The surface we are looking at is mostly a sheet of strands on bacterial holo-[acyl-carrier-protein] synthase. Isoleucines, valines and a methionine form a nonpolar patch, bordered by serines, histidines and glutamates. A 72-residue minibinder covers it with two helices.

Here is the target: MIKGIGVDIVEIDRISQGLEKKVLHDKELEILEKFNGERRKKEFVAGRFSLKESLIKAFGEYIPLKKIAILNNEIGKPYIIEESKEYLFKKFGKKNIHISISHEKHYVVTMVVIEEVE

And here is the starting binder: SETLEEIRRAAARELGELAELLRSLGYPPEEIRRAVEINMGQFARILKELNPGVSAEKIQRIIREEAARALQ

Predicted starting complex, target first:
């Protein structure tokens, strides 16, 4: 059963310097520092900010953004790390969480779908 | 224009991915249609706020067309 859905869109060029320090988990900051070029960094921050906003919308409650880390697997698919899932499940109970990030020329589009676990 | 095309691509991607996910999870077509329709309104509002120079009617028409494609 669907518990909640959140969607968000962020304009990449509107990402201000310093937002990464307010939004990113330490593991995400480590990844950010490996990028060469400001455009790739802005895209990364925009995607994570937008996805965390979608997560808040889907749960219907504020979630401290820095508690959540989203990484990419070897085929580029985003996933929430186990530490962050344990944090969420402690607060909200166990859920199935589905996430999506898509890049356009000027925007990042994100979605979160939450299901109740049987 | 470029802005309208970006709106169309954003709608196609989000609504298509929602429909595809729910199909893969085994939801029946009527529940998928309902979820897409609920998210059309949320998505239209966000796109209008980001694109104040584009009429709400144009945004809604584009999103409705892409939702119809997603539900095929």
């Amino acid at each position: 059963m669907i518990k909640g859905i959140g969607v968000d869109i962020v304009e990449i060029d509107r990402i201000s310097q310093g937002l990464e320090k307010k939004v990113l988990h330490d593991k995400e900051l480590e990844i950010l520092e490996k990028f060469n070029g400001e455009r790739r960094k802005k895209e990364f921050v925009a995607g994570r900010f937008s996805l965390k906003e979608s997560l808040i919308k889907a749960f219907g409650e504020y979630i401290p953004l820095k508690k959540i880390a989203i990484l990419n697997n070897e085929i580029g698919k985003p996933y929430i790390i186990e530490e962050s899932k344990e944090y969420l499940f402690k607060k909200f109970g166990k859920k199935n969480i589905h996430i999506s990030i898509s890049h356009e020329k000027h925007y990042v589009v994100t979605m979160v779908v939450i299901e109740e676990v049987e | 224009s470029e802005t309208l095309e970006e709106i169309r691509r954003a709608a196609a991607r989000e609504l298509g991915e929602l429909a595809e996910l729910l199909r893969s999870l085994g939801y029946p077509p009527e529940e998928i249609r309902r979820a897409v329709e609920i998210n059309m309104g949320q998505f239209a509002r966000i796109l209008k706020e980001l694109n104040p120079g584009v009429s709400a009617e144009k945004i809604q028409r584009i999103i409705r067309e892409e939702a119809a494609r997603a539900l095929q």

All the structures and binding effects you will meet come from computation, not experiment. We compare each variant with the parent, meaning the best design so far.

## Position 2

We begin with Glu2Met, in the binder's opening loop, and computed binding goes up sharply. Glutamate forms a salt bridge with target Lys105, whereas methionine rests against target Tyr107. Nonpolar contact with that ring seems the better bargain, although other contacts shift too, and binder Glu6 lets go of target His106. This becomes the parent.

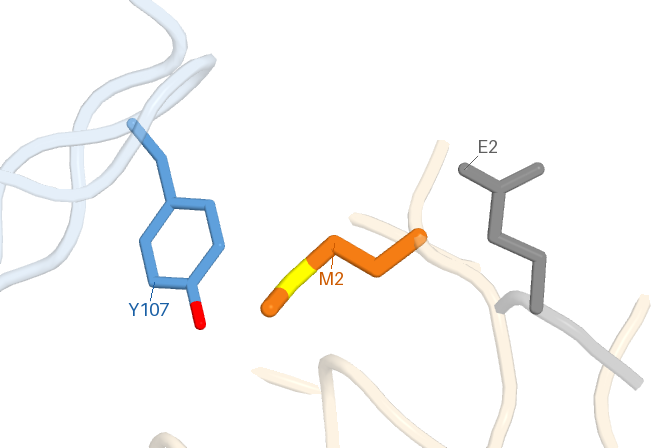
Glu2Met beside target Tyr107, with the old binder laid onto the new pose, the old side chain gray, the new one orange and the target blue. These views use one predicted model apiece and draw its polar contacts as dashes; only those that persist from model to model count as bonds in the text.

## Position 27

Tyr27Trp, in the loop between the helices, is expected to be a much weaker binder. Tyrosine lies against target Ile2 and hydrogen-bonds to the target's Glu115 and Met1 backbone. With tryptophan, no reliable binding arrangement emerges, perhaps because the larger ring lacks that hydroxyl.

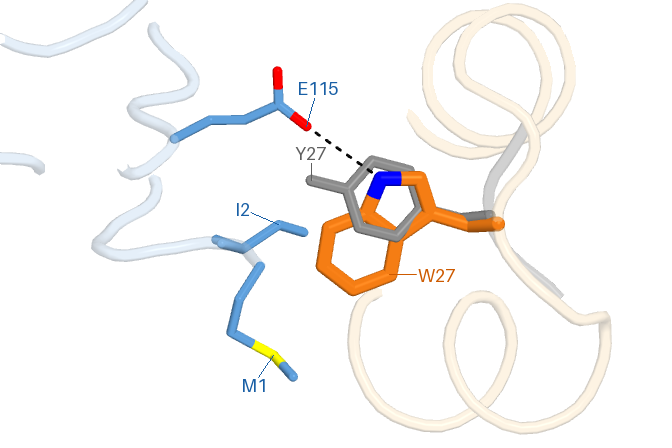
Tyr27Trp with target Met1, Ile2 and Glu115.

## Position 14

With Glu14Ala, in the first helix, computed binding goes down. Glutamate reaches across target Val7, Val109 and Met111, while alanine only grazes the last two. In this parent, shortening the side chain may leave the patch poorly covered.

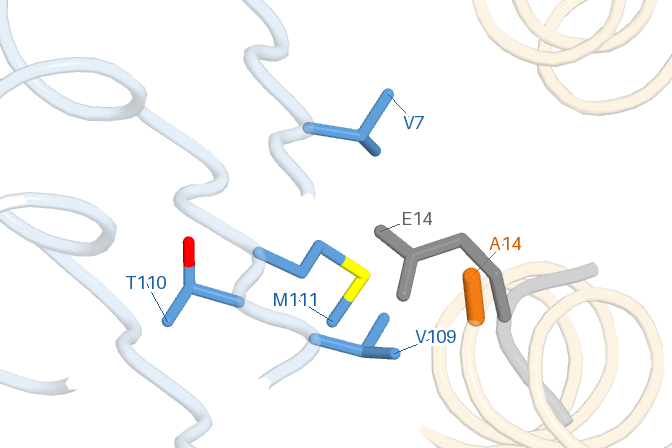
Glu14Ala facing target Val7, Val109, Thr110 and Met111.

## Position 35

On the second helix, Ala35Gln is expected to give a stronger binder. Alanine scarcely reaches target Ile2 and Ile5, but glutamine settles against both, so its extra length probably helps. We keep it alongside Met2.

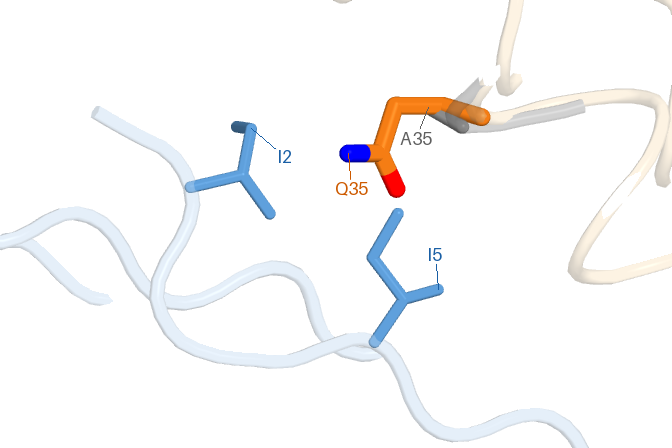
Ala35Gln beside target Ile2 and Ile5.

## Position 10

Ala10Ser, in the first helix, sends computed binding down. Alanine's methyl group sits against target Tyr107. Serine loses that contact and merely brushes target Ile9 and Val109, surroundings that likely offer its hydroxyl little in return for leaving water.

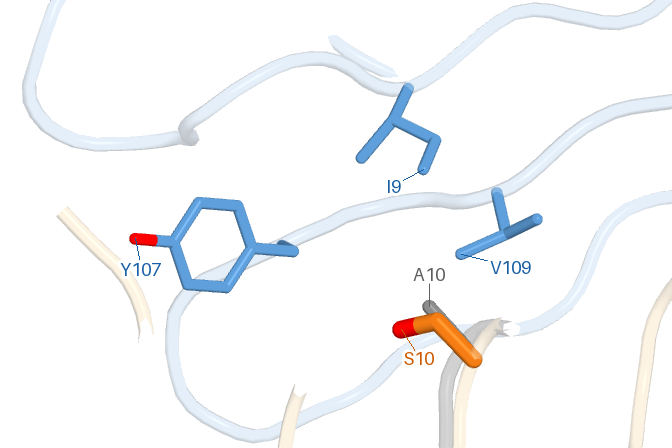
Ala10Ser among target Ile9, Tyr107 and Val109.

## Position 27 again

Back in the connecting loop, Tyr27Glu makes computed binding fall steeply, and the binder cannot be placed with confidence. The swap removes the ring and would put a negative charge near target Glu115. Taken with tryptophan, this suggests that the site favors ring and hydroxyl together.

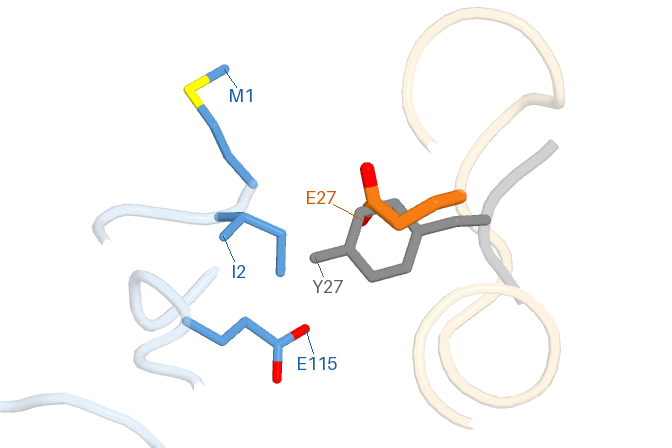
Tyr27Glu with target Met1, Ile2 and Glu115.

## Position 13

Arg13Ser, on the first helix, leaves computed binding about the same. Arginine leans on target Ser102, which serine hardly reaches. Contacts gained elsewhere with target Val109 and Met111 may compensate. The parent keeps arginine.

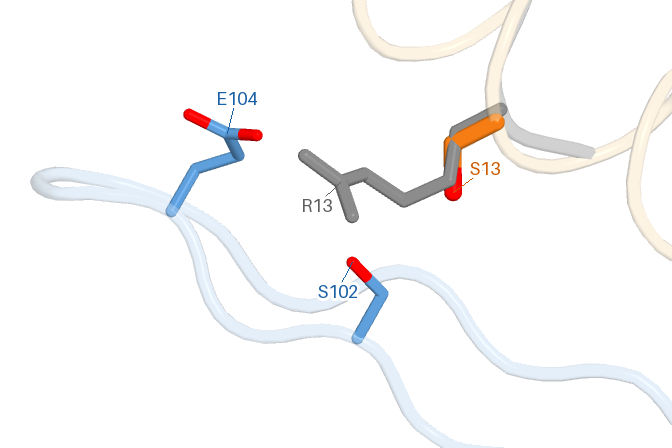
Arg13Ser near target Ser102 and Glu104.

## Position 25

At the end of the first helix, Leu25Thr is expected to make a far weaker binder. Leucine rests on target His98, and with threonine the predicted placement becomes uncertain. A shorter, more polar side chain that is less suited to helices may be unable to hold this edge.

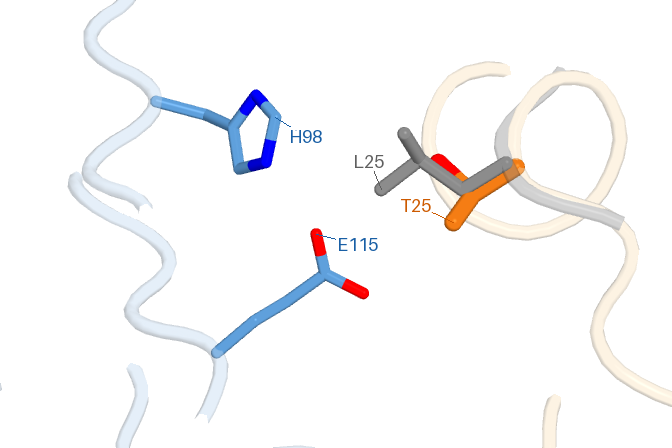
Leu25Thr laid onto the earlier design's pose, with target His98 and Glu115.

## Positions 18 and 50

Leu18Ser/Leu50Met changes one residue in each helix, and computed binding goes down a long way. Position 18 keeps contact with target Met111 but loses Ile5, while position 50 keeps target Ile9 and adds Tyr107. Serine on the nonpolar patch is a plausible cause, but neither swap is tested alone.

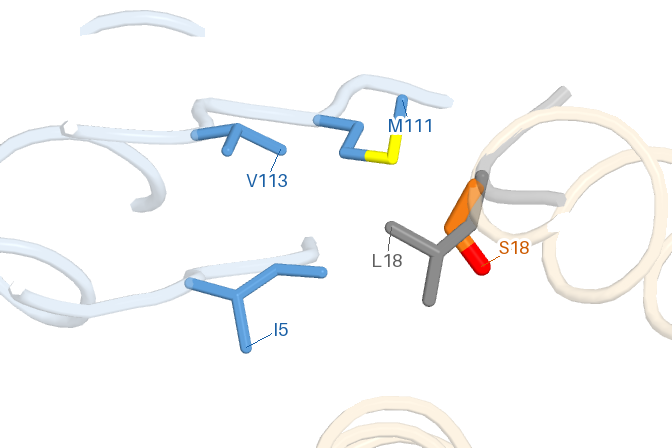
Leu18Ser with target Ile5, Met111 and Val113.

## Position 25 again

Now take Leu25Lys, where computed binding drops sharply. Lysine gives up leucine's contact with target His98 and forms a salt bridge with target Glu115. An exposed charge pair often contributes little, and both swaps here point to the value of leucine against the histidine ring.

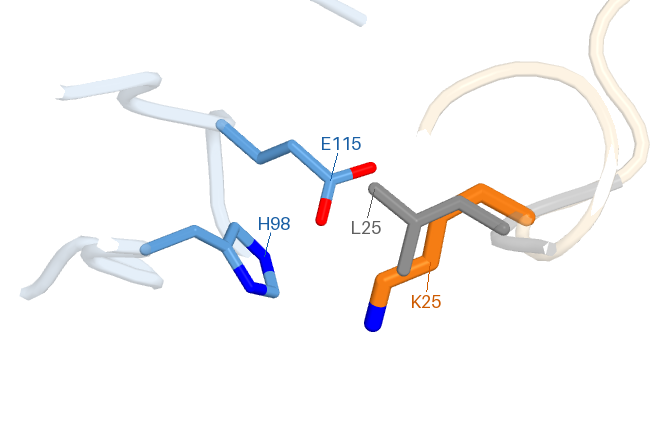
Leu25Lys near target His98 and Glu115.

## Position 35 again

Gln35Asn is expected to be a weaker binder. Asparagine keeps the amide but is one carbon shorter, retaining target Ile5 while losing Ile2. As with alanine, insufficient reach seems to be the difficulty, and glutamine stays.

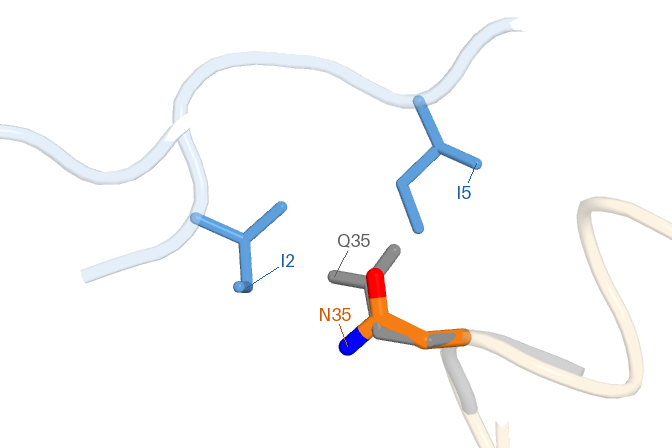
Gln35Asn beside target Ile2 and Ile5.

## Position 39

One turn along the second helix, Asn39Met raises computed binding substantially. Asparagine touches target Ile5, whereas methionine extends to target Val7 and Met111. A flexible, nonpolar side chain probably suits this patch better than an amide with hydrogen bonds to satisfy. The neighbors adjust as well: binder Ile38 picks up target Ile5 as binder Leu18 and Gln35 release it. We carry Met39 forward.

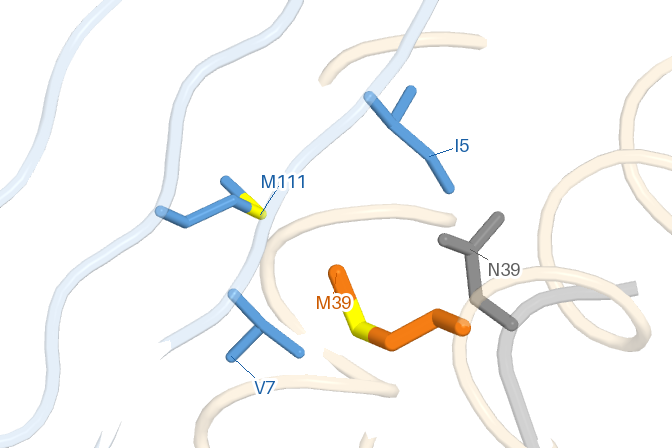
Asn39Met among target Ile5, Val7 and Met111.

## Position 9

Computed binding hardly moves with Arg9Gly, in the first helix. Arginine's salt bridge to target Glu104 disappears, and glycine makes no lasting contact, so that bridge appears dispensable. The parent is unchanged.

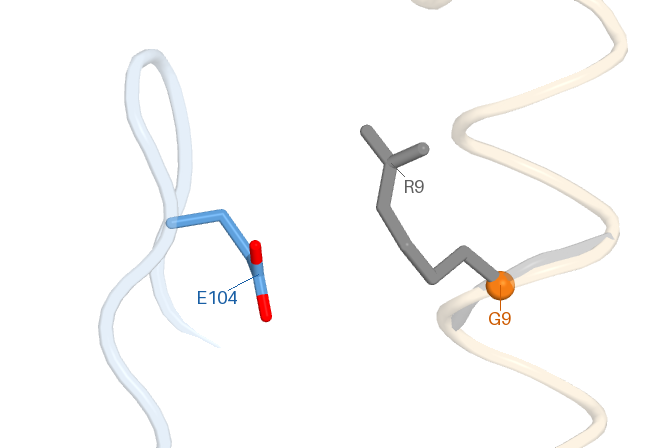
Arg9Gly opposite target Glu104.

## Position 46

Ile46Leu, in the second helix, is expected to bind about as well as the parent. Both side chains cover target Val7, Asp8 and Ile9, suggesting that nonpolar bulk matters more here than where the chain branches. Isoleucine remains.

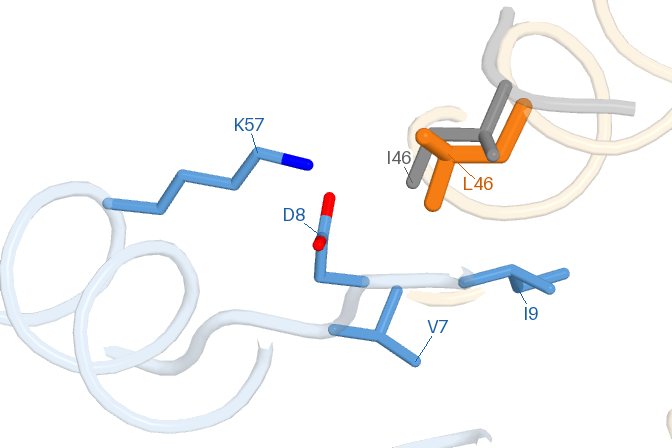
Ile46Leu with target Val7, Asp8, Ile9 and Lys57.

## Positions 14 and 43

Glu14Ala/Phe43Leu alters both helices, and computed binding goes up. Alanine loses glutamate's hydrogen bond to target Ser102 and most of its contact with Val109. Leucine keeps phenylalanine's contact with target Val7 but loses Ile9. Contacts near the binder's start also rearrange, with its Ser1 bonding to target Glu11 and its Glu6 to target Tyr107.

The local losses do not explain the gain. Remember that Glu14Ala alone lowers computed binding in an earlier parent. Leu43 or the intervening Met39 may change what fits, but we cannot assign credit. Both swaps enter the parent.

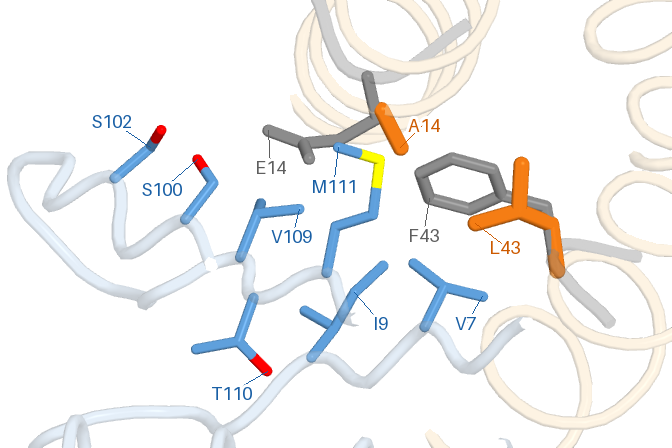
Glu14Ala/Phe43Leu with target residues including Val7, Ile9, Ser102, Val109 and Met111.

## Valine at position 35

With Gln35Val, computed binding holds roughly level. In this parent glutamine touches target Ile2, and valine touches both Ile2 and Ile5, while binder Leu18 loses its own contact with the latter. Across this position's variants, reaching Ile2 seems to count more than having an amide. We retain glutamine.

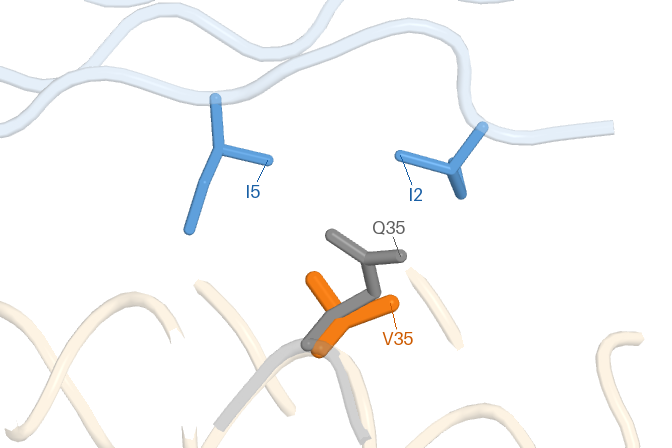
Gln35Val beside target Ile2 and Ile5.

## What this target wants

The best design carries Glu2Met/Glu14Ala/Ala35Gln/Asn39Met/Phe43Leu. It is expected to be a much stronger binder than the start, and its interface is predicted with confidence.

Here is its sequence: SMTLEEIRRAAARALGELAELLRSLGYPPEEIRRQVEIMMGQLARILKELNPGVSAEKIQRIIREEAARALQ

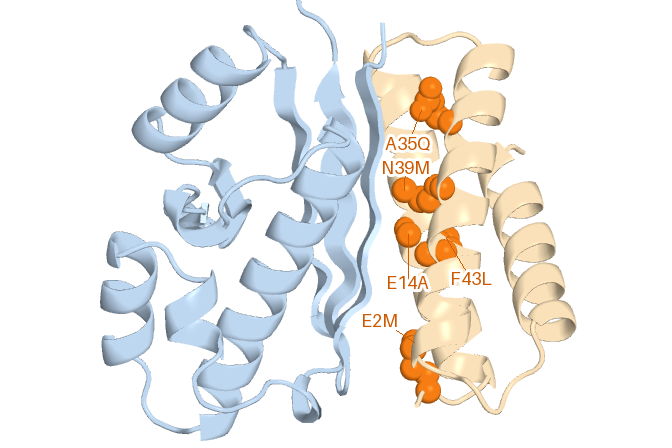
The whole final complex, with the target pale blue, the binder pale orange and side chains that differ from the start as orange spheres.

The predictions favor nonpolar coverage of the sheet. They prefer binder Met39 over target Val7 and Met111, binder Met2 and Ala10 against target Tyr107, and a side chain at 35 that reaches target Ile2. At the edge, they strongly favor binder Leu25 on target His98, and binder Tyr27 hydrogen-bonded to target Met1 and Glu115. Keeping binder Leu18, and combining Ala14 with Leu43, are also favored, though that evidence comes from paired swaps.

There appears to be freedom at binder positions 9 and 13, and either isoleucine or leucine serves at 46. What the predictions discourage is replacing Tyr27, putting small polar residues where nonpolar ones make contact, or trading such a contact for a salt bridge.